Client: A phenylalanine at the end of an exposed strand marks this site on a HotDog ACOT-type domain-containing protein from a Lentisphaeria bacterium. The target sequence is: MEETLAFEGLSRITSHLVMTGDLGVSGNLFGGKVMAWMDEAAAIYAMWATGSEKVVTRRFSEILFDKPVRNGELLEFYCGRPKTGRTSITFDIVASVRGMVKCQAECTFVAVNPDGSKKEVDWAKSPLA

My starting minibinder, 73 residues long, is: DDAYRYSVKFEIDYRDGLLGANSHDDIVNAMAEAVDKALENPSDDESTVVVPLPGDDQLRVIVRGDDAPFTIS

Co-folded model of the target and the binder:
């Protein structure tokens, strides 16, 4: 029941099979690799939601690394529950293995024009509309 | 070691107003560097780490770590 509510309003964006090259010295998935995959999934979601060809990471909330992910596990990344701004989107991201949450955050991404300036998002044309 | 309980919080300071100057590779590498630094000297005190990014931007990381117990398998 609680696991179902943790995923409510979220969509799976990416998944990664943990392989030996992804492990830290402890034999568990390295936290830096988790961040790389988390930014990837979040950027994909933000590009889809904003319709922008380019988005940039603004922030991630506190991410607690207290549940190990082991070699051979499939780590899945879910995003949703968006809050829209004029040029930005803030949303939740959850990383899980077999439905068990391993870490999560709130994050914010900013849509940008090709010249690097902030891009105003037309939310009426968004898939979120 | 990534077996430690720790937490990180990331904010990127886009100092020149050119938000698009950084690639996702630049940000991801800076995040990984910040995690590595947090694990070198774990502390239960909160600290701020600044990792430079291209274009005079910077990744600001608020780190709280400890040698806390979670099961390694």
């Amino acid at each position: 029941m609680e696991e179902t509510l943790a995923f409510e309003g979220l969509s799976r964006i990416t998944s990664h099979l943990v392989m030996t090259g992804d492990l830290g010295v402890s034999g568990n998935l390295f936290g830096g690799k988790v961040m790389a995959w988390m930014d990837e999934a979040a950027a994909i979601y933000a590009m889809w939601a904003t319709g922008s060809e380019k988005v940039v990471t603004r922030r991630f909330s506190e991410i607690l690394f207290d549940k190990p992910v082991r070699n051979g596990e499939l780590l899945e990344f879910y995003c949703g529950r968006p809050k829209t701004g004029r040029t930005s989107i803030t949303f939740d991201i959850v990383a899980s293995v077999r439905g068990m949450v391993k870490c999560q955050a709130e994050c914010t991404f900013v849509a940008v024009n090709p010249d690097g300036s902030k891009k105003e998002v037309d939310w009426a044309k968004s898939p979120l509309a | 070691d990534d077996a430690y309980r720790y937490s990180v919080k990331f904010e990127i300071d886009y100092r020149d107003g050119l938000l698009g100057a950084n690639s996702h590779d630049d940000i991801v590498n800076a995040m990984a560097e910040a995690v590595d630094k947090a694990l070198e000297n774990p502390s239960d005190d909160e600290s701020t780490v600044v990792v430079p990014l291209p274009g005079d931007d910077q990744l600001r990381v608020i780190v709280r770590g400890d040698d806390a117990p979670f099961t390694i398998s």

How do they meet?

Consultant: Every structure and binding outcome here is a computer prediction, with nothing measured. That phenylalanine is target F65. The binder's first strand pairs with the target through backbone hydrogen bonds, from binder Y6, V8, F10 and I12 to target F65, I63, F60 and R58 respectively. The following binder loop reaches target V56 and G116, and the first helix lies against target M35 and D39.

Client: Take D1S, F10K and T71I. Binder D1 touches target S26, F10 rests on target M35 and F60, and T71 has no steady contact. Is my colleague right to expect poorer binding?

Consultant: Yes, it is predicted to be far poorer, with no reliable pose. Putting lysine's charge into a hydrophobic patch is the likeliest cause, though the edits are not separated.

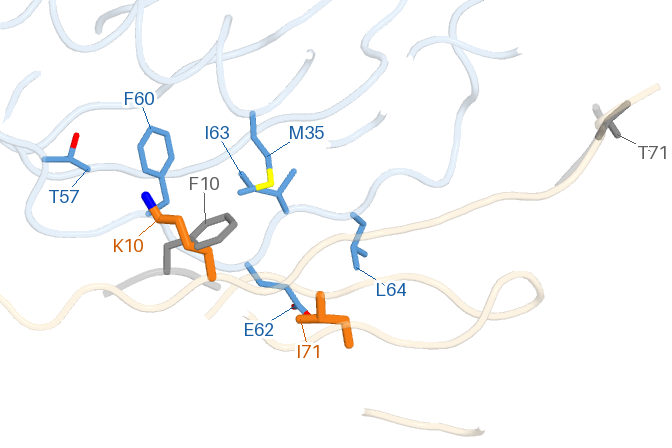
F10K and T71I with target M35, F60 and I63; old side chains are gray, new ones orange and target residues blue. Each close-up shows one of several predicted models, with close polar atoms joined by dashes; only those that persist from model to model count as bonds in the text.

Client: Binder K9 touches target S61, the loop backbone at G20 bonds to target K54 and G116, and terminal S73 is free. True or false: K9T, G20A and S73Q would favor binding.

Consultant: False; predicted binding is about the same, so they are not kept. Threonine adds a hydrogen bond to target E62's backbone, while alanine trades the G116 bond for packing. These may offset each other.

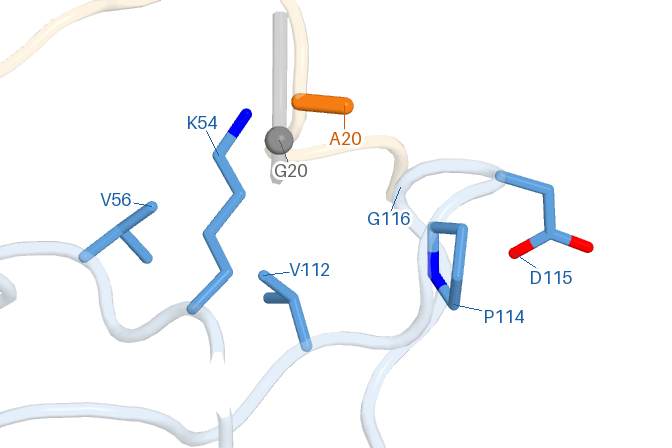
G20A beside target K54 and G116.

Client: Binder S7 bonds to target E62, loop residue Y14 bonds to target T57's backbone, and helical V28 touches target A36 and D39. Do S7A, Y14F and V28L raise, lower or preserve binding?

Consultant: They lower predicted binding and leave the pose uncertain. Removing two hydrogen-bonding hydroxyls could explain it, as could crowding by leucine.

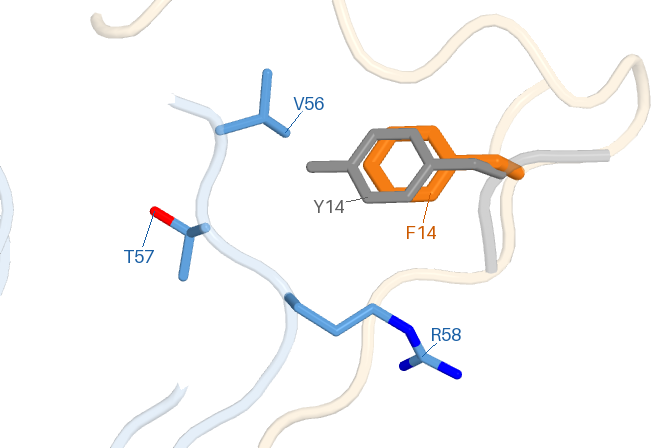
Y14F beside target V56, T57 and R58.

Client: F70D changes a binder loop residue with no steady target contact. Does it bind more poorly, as my colleague thinks?

Consultant: No, it is predicted to bind more strongly and becomes the best design so far. The aspartate has no steady contact either. Binder V8 now touches target F65, but the contacts do not really explain the gain.

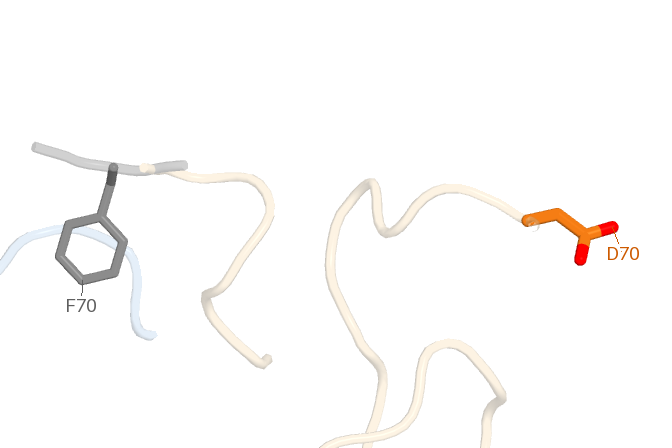
F70D, with the old binder laid onto the new pose and no target residue nearby.

Client: Binder S7 hydrogen-bonds to target E62, third-strand R64 forms a salt bridge with it, and E11 grazes target R58 and R59. True or false: S7D, E11D and R64K would favor binding.

Consultant: False; predicted binding falls sharply, and no dependable pose emerges. Aspartate at position 7 probably repels target E62, although the other edits may contribute.

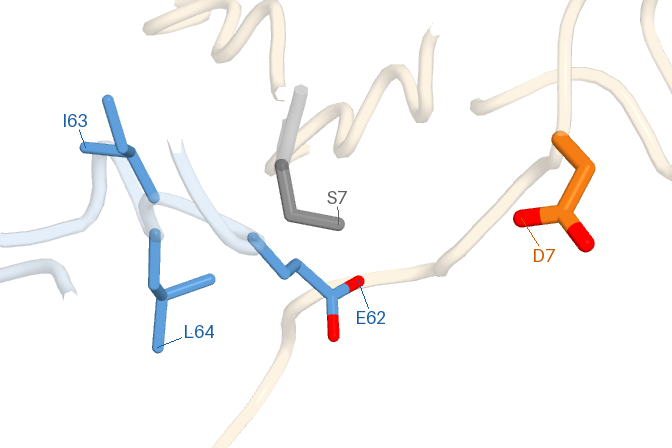
S7D laid onto the earlier pose, beside target E62, I63 and L64.

Client: Binder K9 touches target S61 and E62, F10 sits against target M35, F60 and I63, and helical H24 bonds to target D39 and V55. Do K9A, F10Y and H24Y raise, lower or preserve binding?

Consultant: They lower it in the prediction, with the placement unresolved. Tyrosine may bury an unpartnered hydroxyl at position 10 or be too bulky at 24.

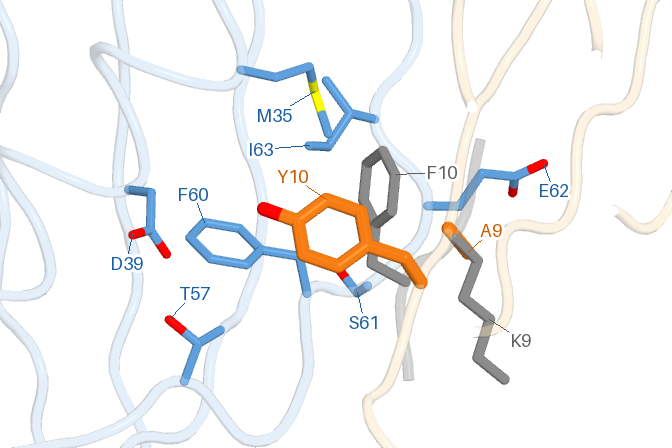
F10Y and K9A near target M35, F60, S61 and E62.

Client: Consider Y6M, I12S and H24K. Binder Y6 pairs with target F65, I12 lies against target T57 and R58, and H24 bonds to target D39 and V55. My colleague expects poorer binding; do you agree?

Consultant: Yes, modelled binding is much poorer, without a trustworthy pose. Serine probably gives up isoleucine's packing, and a positive charge near target D39 does not rescue this candidate.

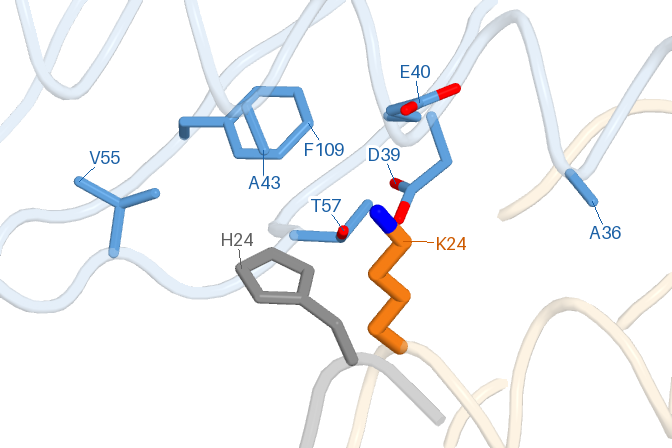
H24K near target D39, V55 and T57.

Client: True or false: Y6L, I12Q and D36W would favor binding. Binder Y6 and I12 have those same contacts, and helical D36 touches target F30.

Consultant: False; they are predicted to disfavor it. Leucine adds packing against target F65 and tryptophan still meets F30, but glutamine keeps only backbone bonds to target R58. I suspect that lost packing at position 12.

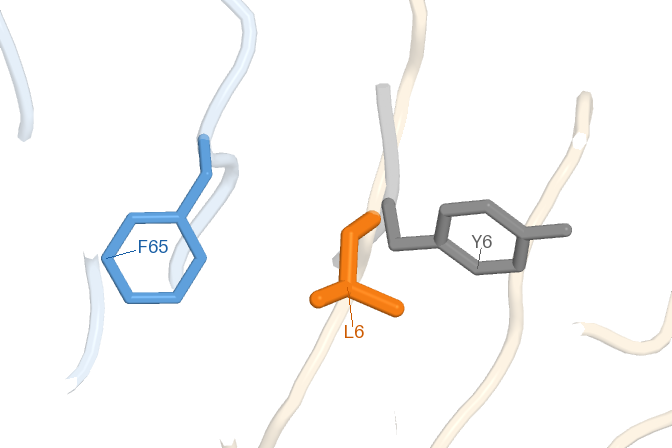
Y6L beside target F65.

Client: Binder V8 touches target F65, K9 touches target S61 and E62, and loop residue L19 nestles against target V56, V110 and K118. Do V8L, K9N and L19D raise, lower or preserve binding?

Consultant: They preserve predicted binding and are not adopted. Binder L8 keeps its strand pairing and N9 touches target E62, while D19 loses the hydrophobic contacts. Neighboring binder L18 takes up target V56 and V110, which may compensate.

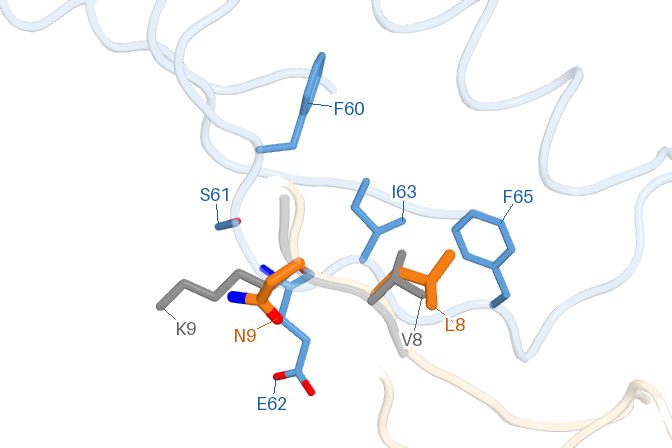
V8L and K9N near target S61, E62, I63 and F65.

Client: Binder I72, in the tail, has no steady target contact. Is my colleague right that I72F binds more poorly?

Consultant: No, computed binding is comparable, so the best design so far stands. The ring finds no steady partner either, which probably explains it.

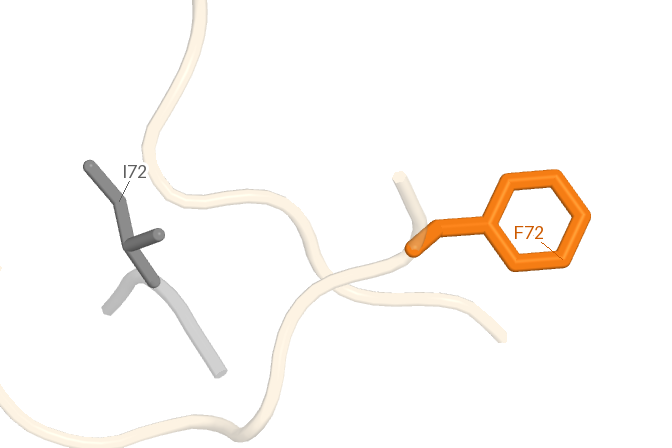
I72F, with the old binder laid onto the new pose and no target residue nearby.

Client: True or false: S73Q alone, at the binder's unengaged end, would favor binding.

Consultant: False; predicted binding is essentially unaffected, and serine stays. Glutamine likewise makes no lasting contact, so it presumably has little to contribute.

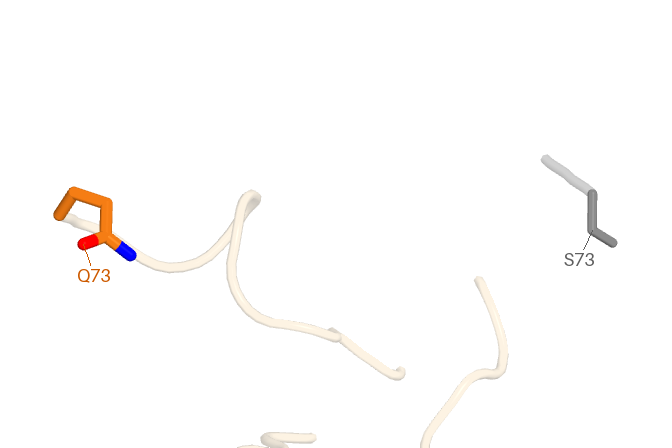
S73Q, with the old binder laid onto the new pose and no target residue nearby.

Client: Binder Y6 meets target F65 through a backbone bond. Does Y6L alone raise, lower or preserve binding?

Consultant: It raises predicted binding and is carried forward. Leucine keeps the bond and packs against the F65 ring, apparently a better hydrophobic fit. That points to I12Q, D36W or both as the burden in the earlier combination.

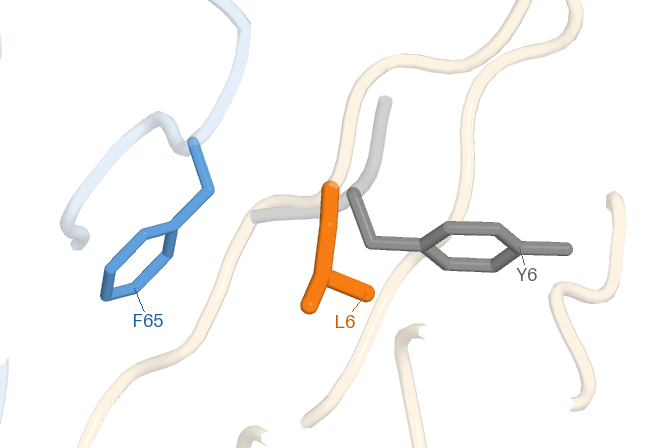
Y6L beside target F65.

Client: Now I12Y, L19S and A32H. Binder I12 touches target T57 and R58, L19 covers target V56, V110, V112 and K118, and helical A32 faces target G32. Is binding poorer, as my colleague thinks?

Consultant: Yes, far poorer by prediction, with no settled pose. Large rings may not fit at positions 12 and 32, and serine offers little hydrophobic surface. Since a candidate with L19D holds up, I lean toward crowding.

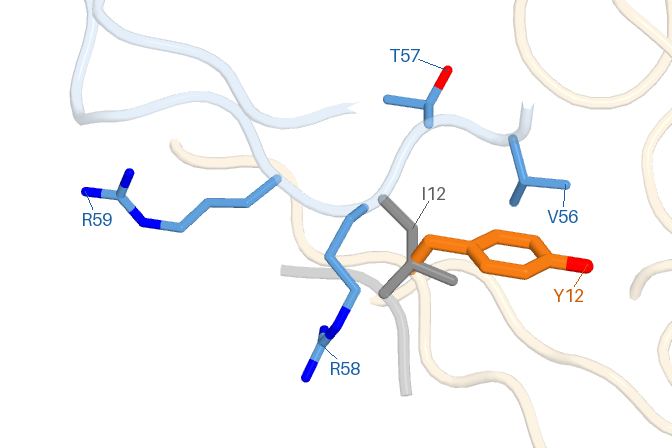
I12Y near target V56, T57, R58 and R59.

Client: Binder L39, on the helix, only brushes target G31 and F65. True or false: L39S would favor binding.

Consultant: False; expected binding hardly moves, and the edit is dropped. Serine has no steady contact, suggesting that leucine contributes little there.

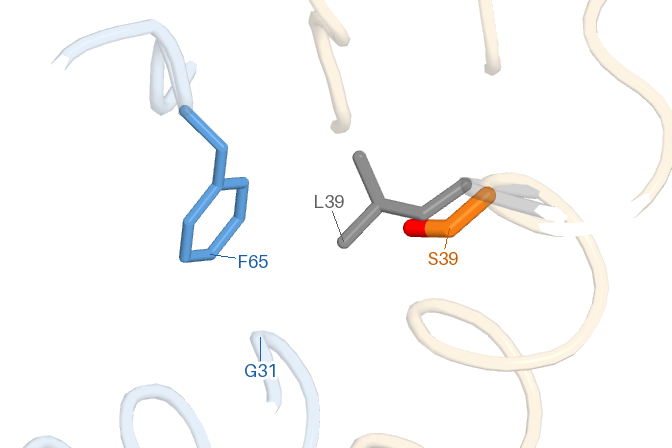
L39S near target G31 and F65.

Client: Binder V8 pairs with target I63 and touches F65, H24 bonds to target D39, and I72 is free. Do V8F, H24E and I72F raise, lower or preserve binding?

Consultant: They raise predicted binding, and all three are kept. Binder F8 retains valine's contacts with a larger surface. Binder E24 bonds to target T57's side chain and backbone, perhaps outweighing the like charge of nearby target D39. I72F is neutral alone and still makes no steady contact, so the other two are likelier contributors, in unknown shares.

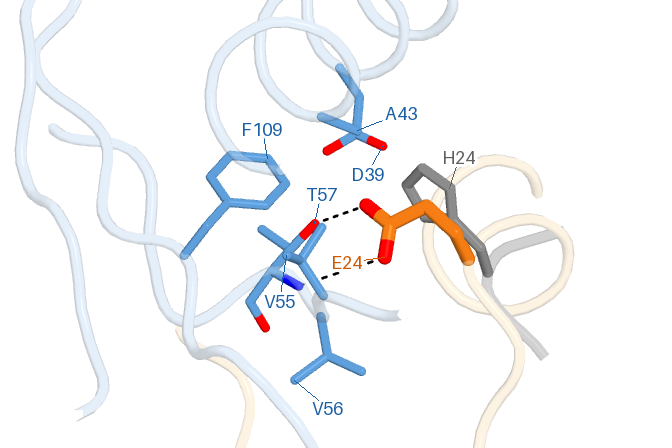
H24E near target D39, V55 and T57.

Client: Take K9T, G17D and L39F. Binder K9 touches target S61, loop residue G17 grazes target G116, and L39 grazes target G31. My colleague expects poorer binding; what is your opinion?

Consultant: Predicted binding is stronger, making this the best design so far. Binder F39 reaches target F65 and L18 gains target S117, while binder T9 and D17 only skim the surface. The added aromatic packing is a plausible cause, though it is not isolated.

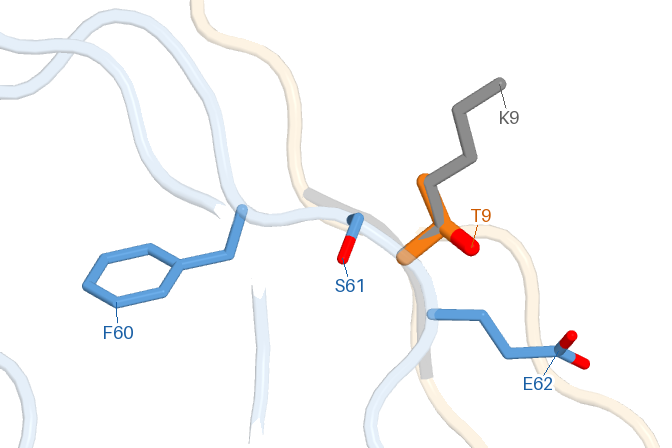
K9T beside target F60, S61 and E62.

Client: Binder F8 rests on target F65, F10 on target M35, F60 and I63, and D36 bonds to target G32's backbone. True or false: F8E, F10E and D36T would favor binding.

Consultant: False; they strongly disfavor modelled binding, leaving no credible pose. Burying two carboxylates against hydrophobic side chains is probably costly, echoing the candidate with F10K.

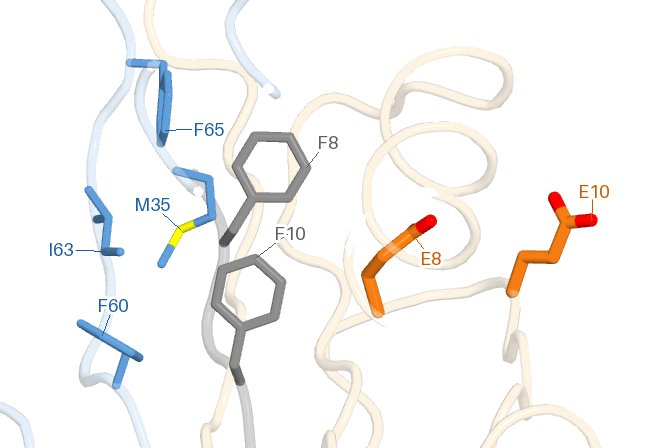
F10E and F8E laid onto the earlier pose, near target M35, F60, I63 and F65.

Client: Binder F8 touches target F65, G20 bonds to target K54 and G116, and T71 is free. Do F8V, G20A and T71P raise, lower or preserve binding?

Consultant: They lower predicted binding. Valine still touches target F65, alanine loses both backbone bonds, and proline stays unengaged. Binder R5 also loses its salt bridge to target D66. An earlier candidate tolerates G20A, so I suspect the smaller side chain at position 8, though the loop may matter here too.

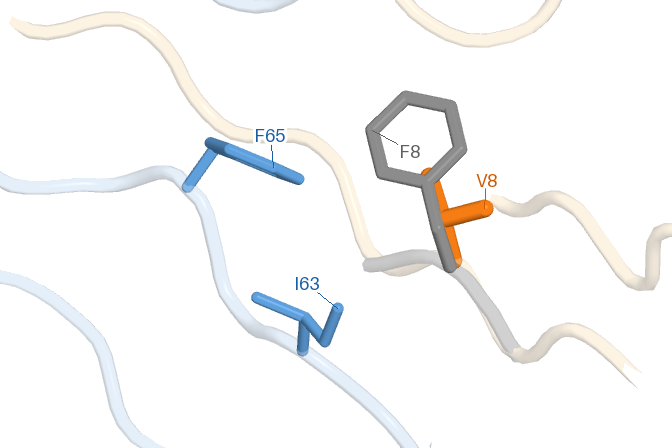
F8V beside target I63 and F65.

Client: Consider L19I, E24M and A32P. Binder L19 touches target V56, V110 and K118, E24 bonds to target T57, and A32 faces target G32. Is my colleague right to expect poorer binding?

Consultant: Yes, the predicted loss is large. Isoleucine exchanges target V56 for V112, and methionine touches target A43 and V55 but forfeits the T57 bonds. Proline still meets target G32, yet nearby binder V35 and D36 each lose a contact. Helix distortion and lost hydrogen bonds are both plausible causes.

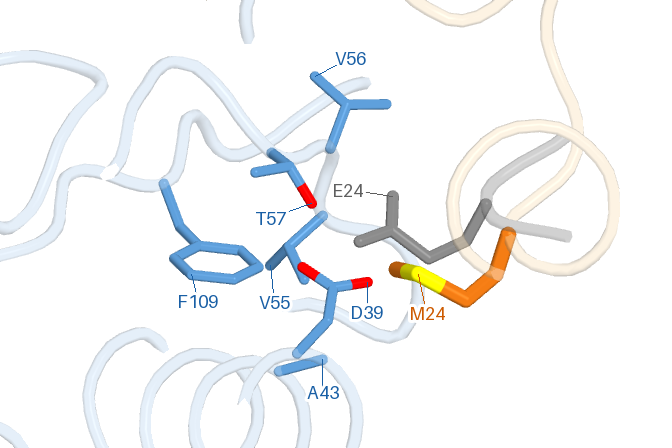
E24M near target D39, A43, V55 and T57.

Client: Which design is best overall?

Consultant: The one carrying Y6L, V8F, K9T, G17D, H24E, L39F, F70D and I72F. It is predicted to bind far better than the start, with a confidently modelled interface. Its sequence is: DDAYRLSFTFEIDYRDDLLGANSEDDIVNAMAEAVDKAFENPSDDESTVVVPLPGDDQLRVIVRGDDAPDTFS

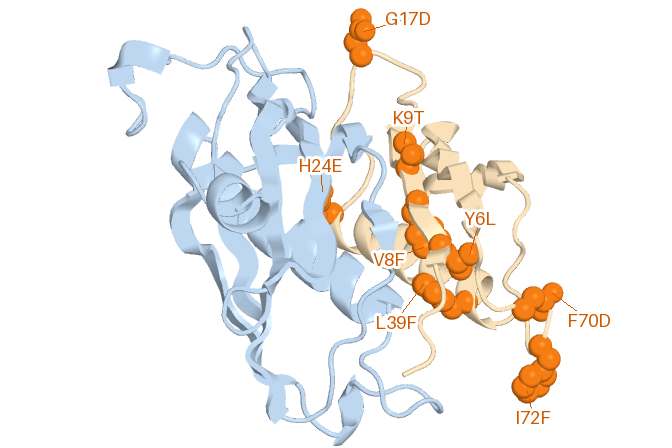
The final complex, with the target pale blue, the binder pale orange and side chains that differ from the start as orange spheres.

Client: What does this target want from a binder?

Consultant: The predictions favor a strand paired along target R58 to F65, with hydrophobic side chains at alternating binder positions: leucine at 6, phenylalanine at 8 and 10, and isoleucine at 12. Binder F8 and helical F39 share target F65, while binder F10 covers target M35, F60 and I63.

They also favor specific polar partners: binder S7 and R64 for target E62, R5 for target D66, and Y14 and E24 for target T57. The loop appears to want a leucine against target V56 and V110, and the helix a small residue at 32, opposite target G32.

They disfavor candidates with charges at binder 8 or 10, an acid at 7, polar or bulky replacements at 12, or histidine or proline at 32. Most of these preferences are inferred from combined edits; only Y6L and F70D improve predicted binding in isolation.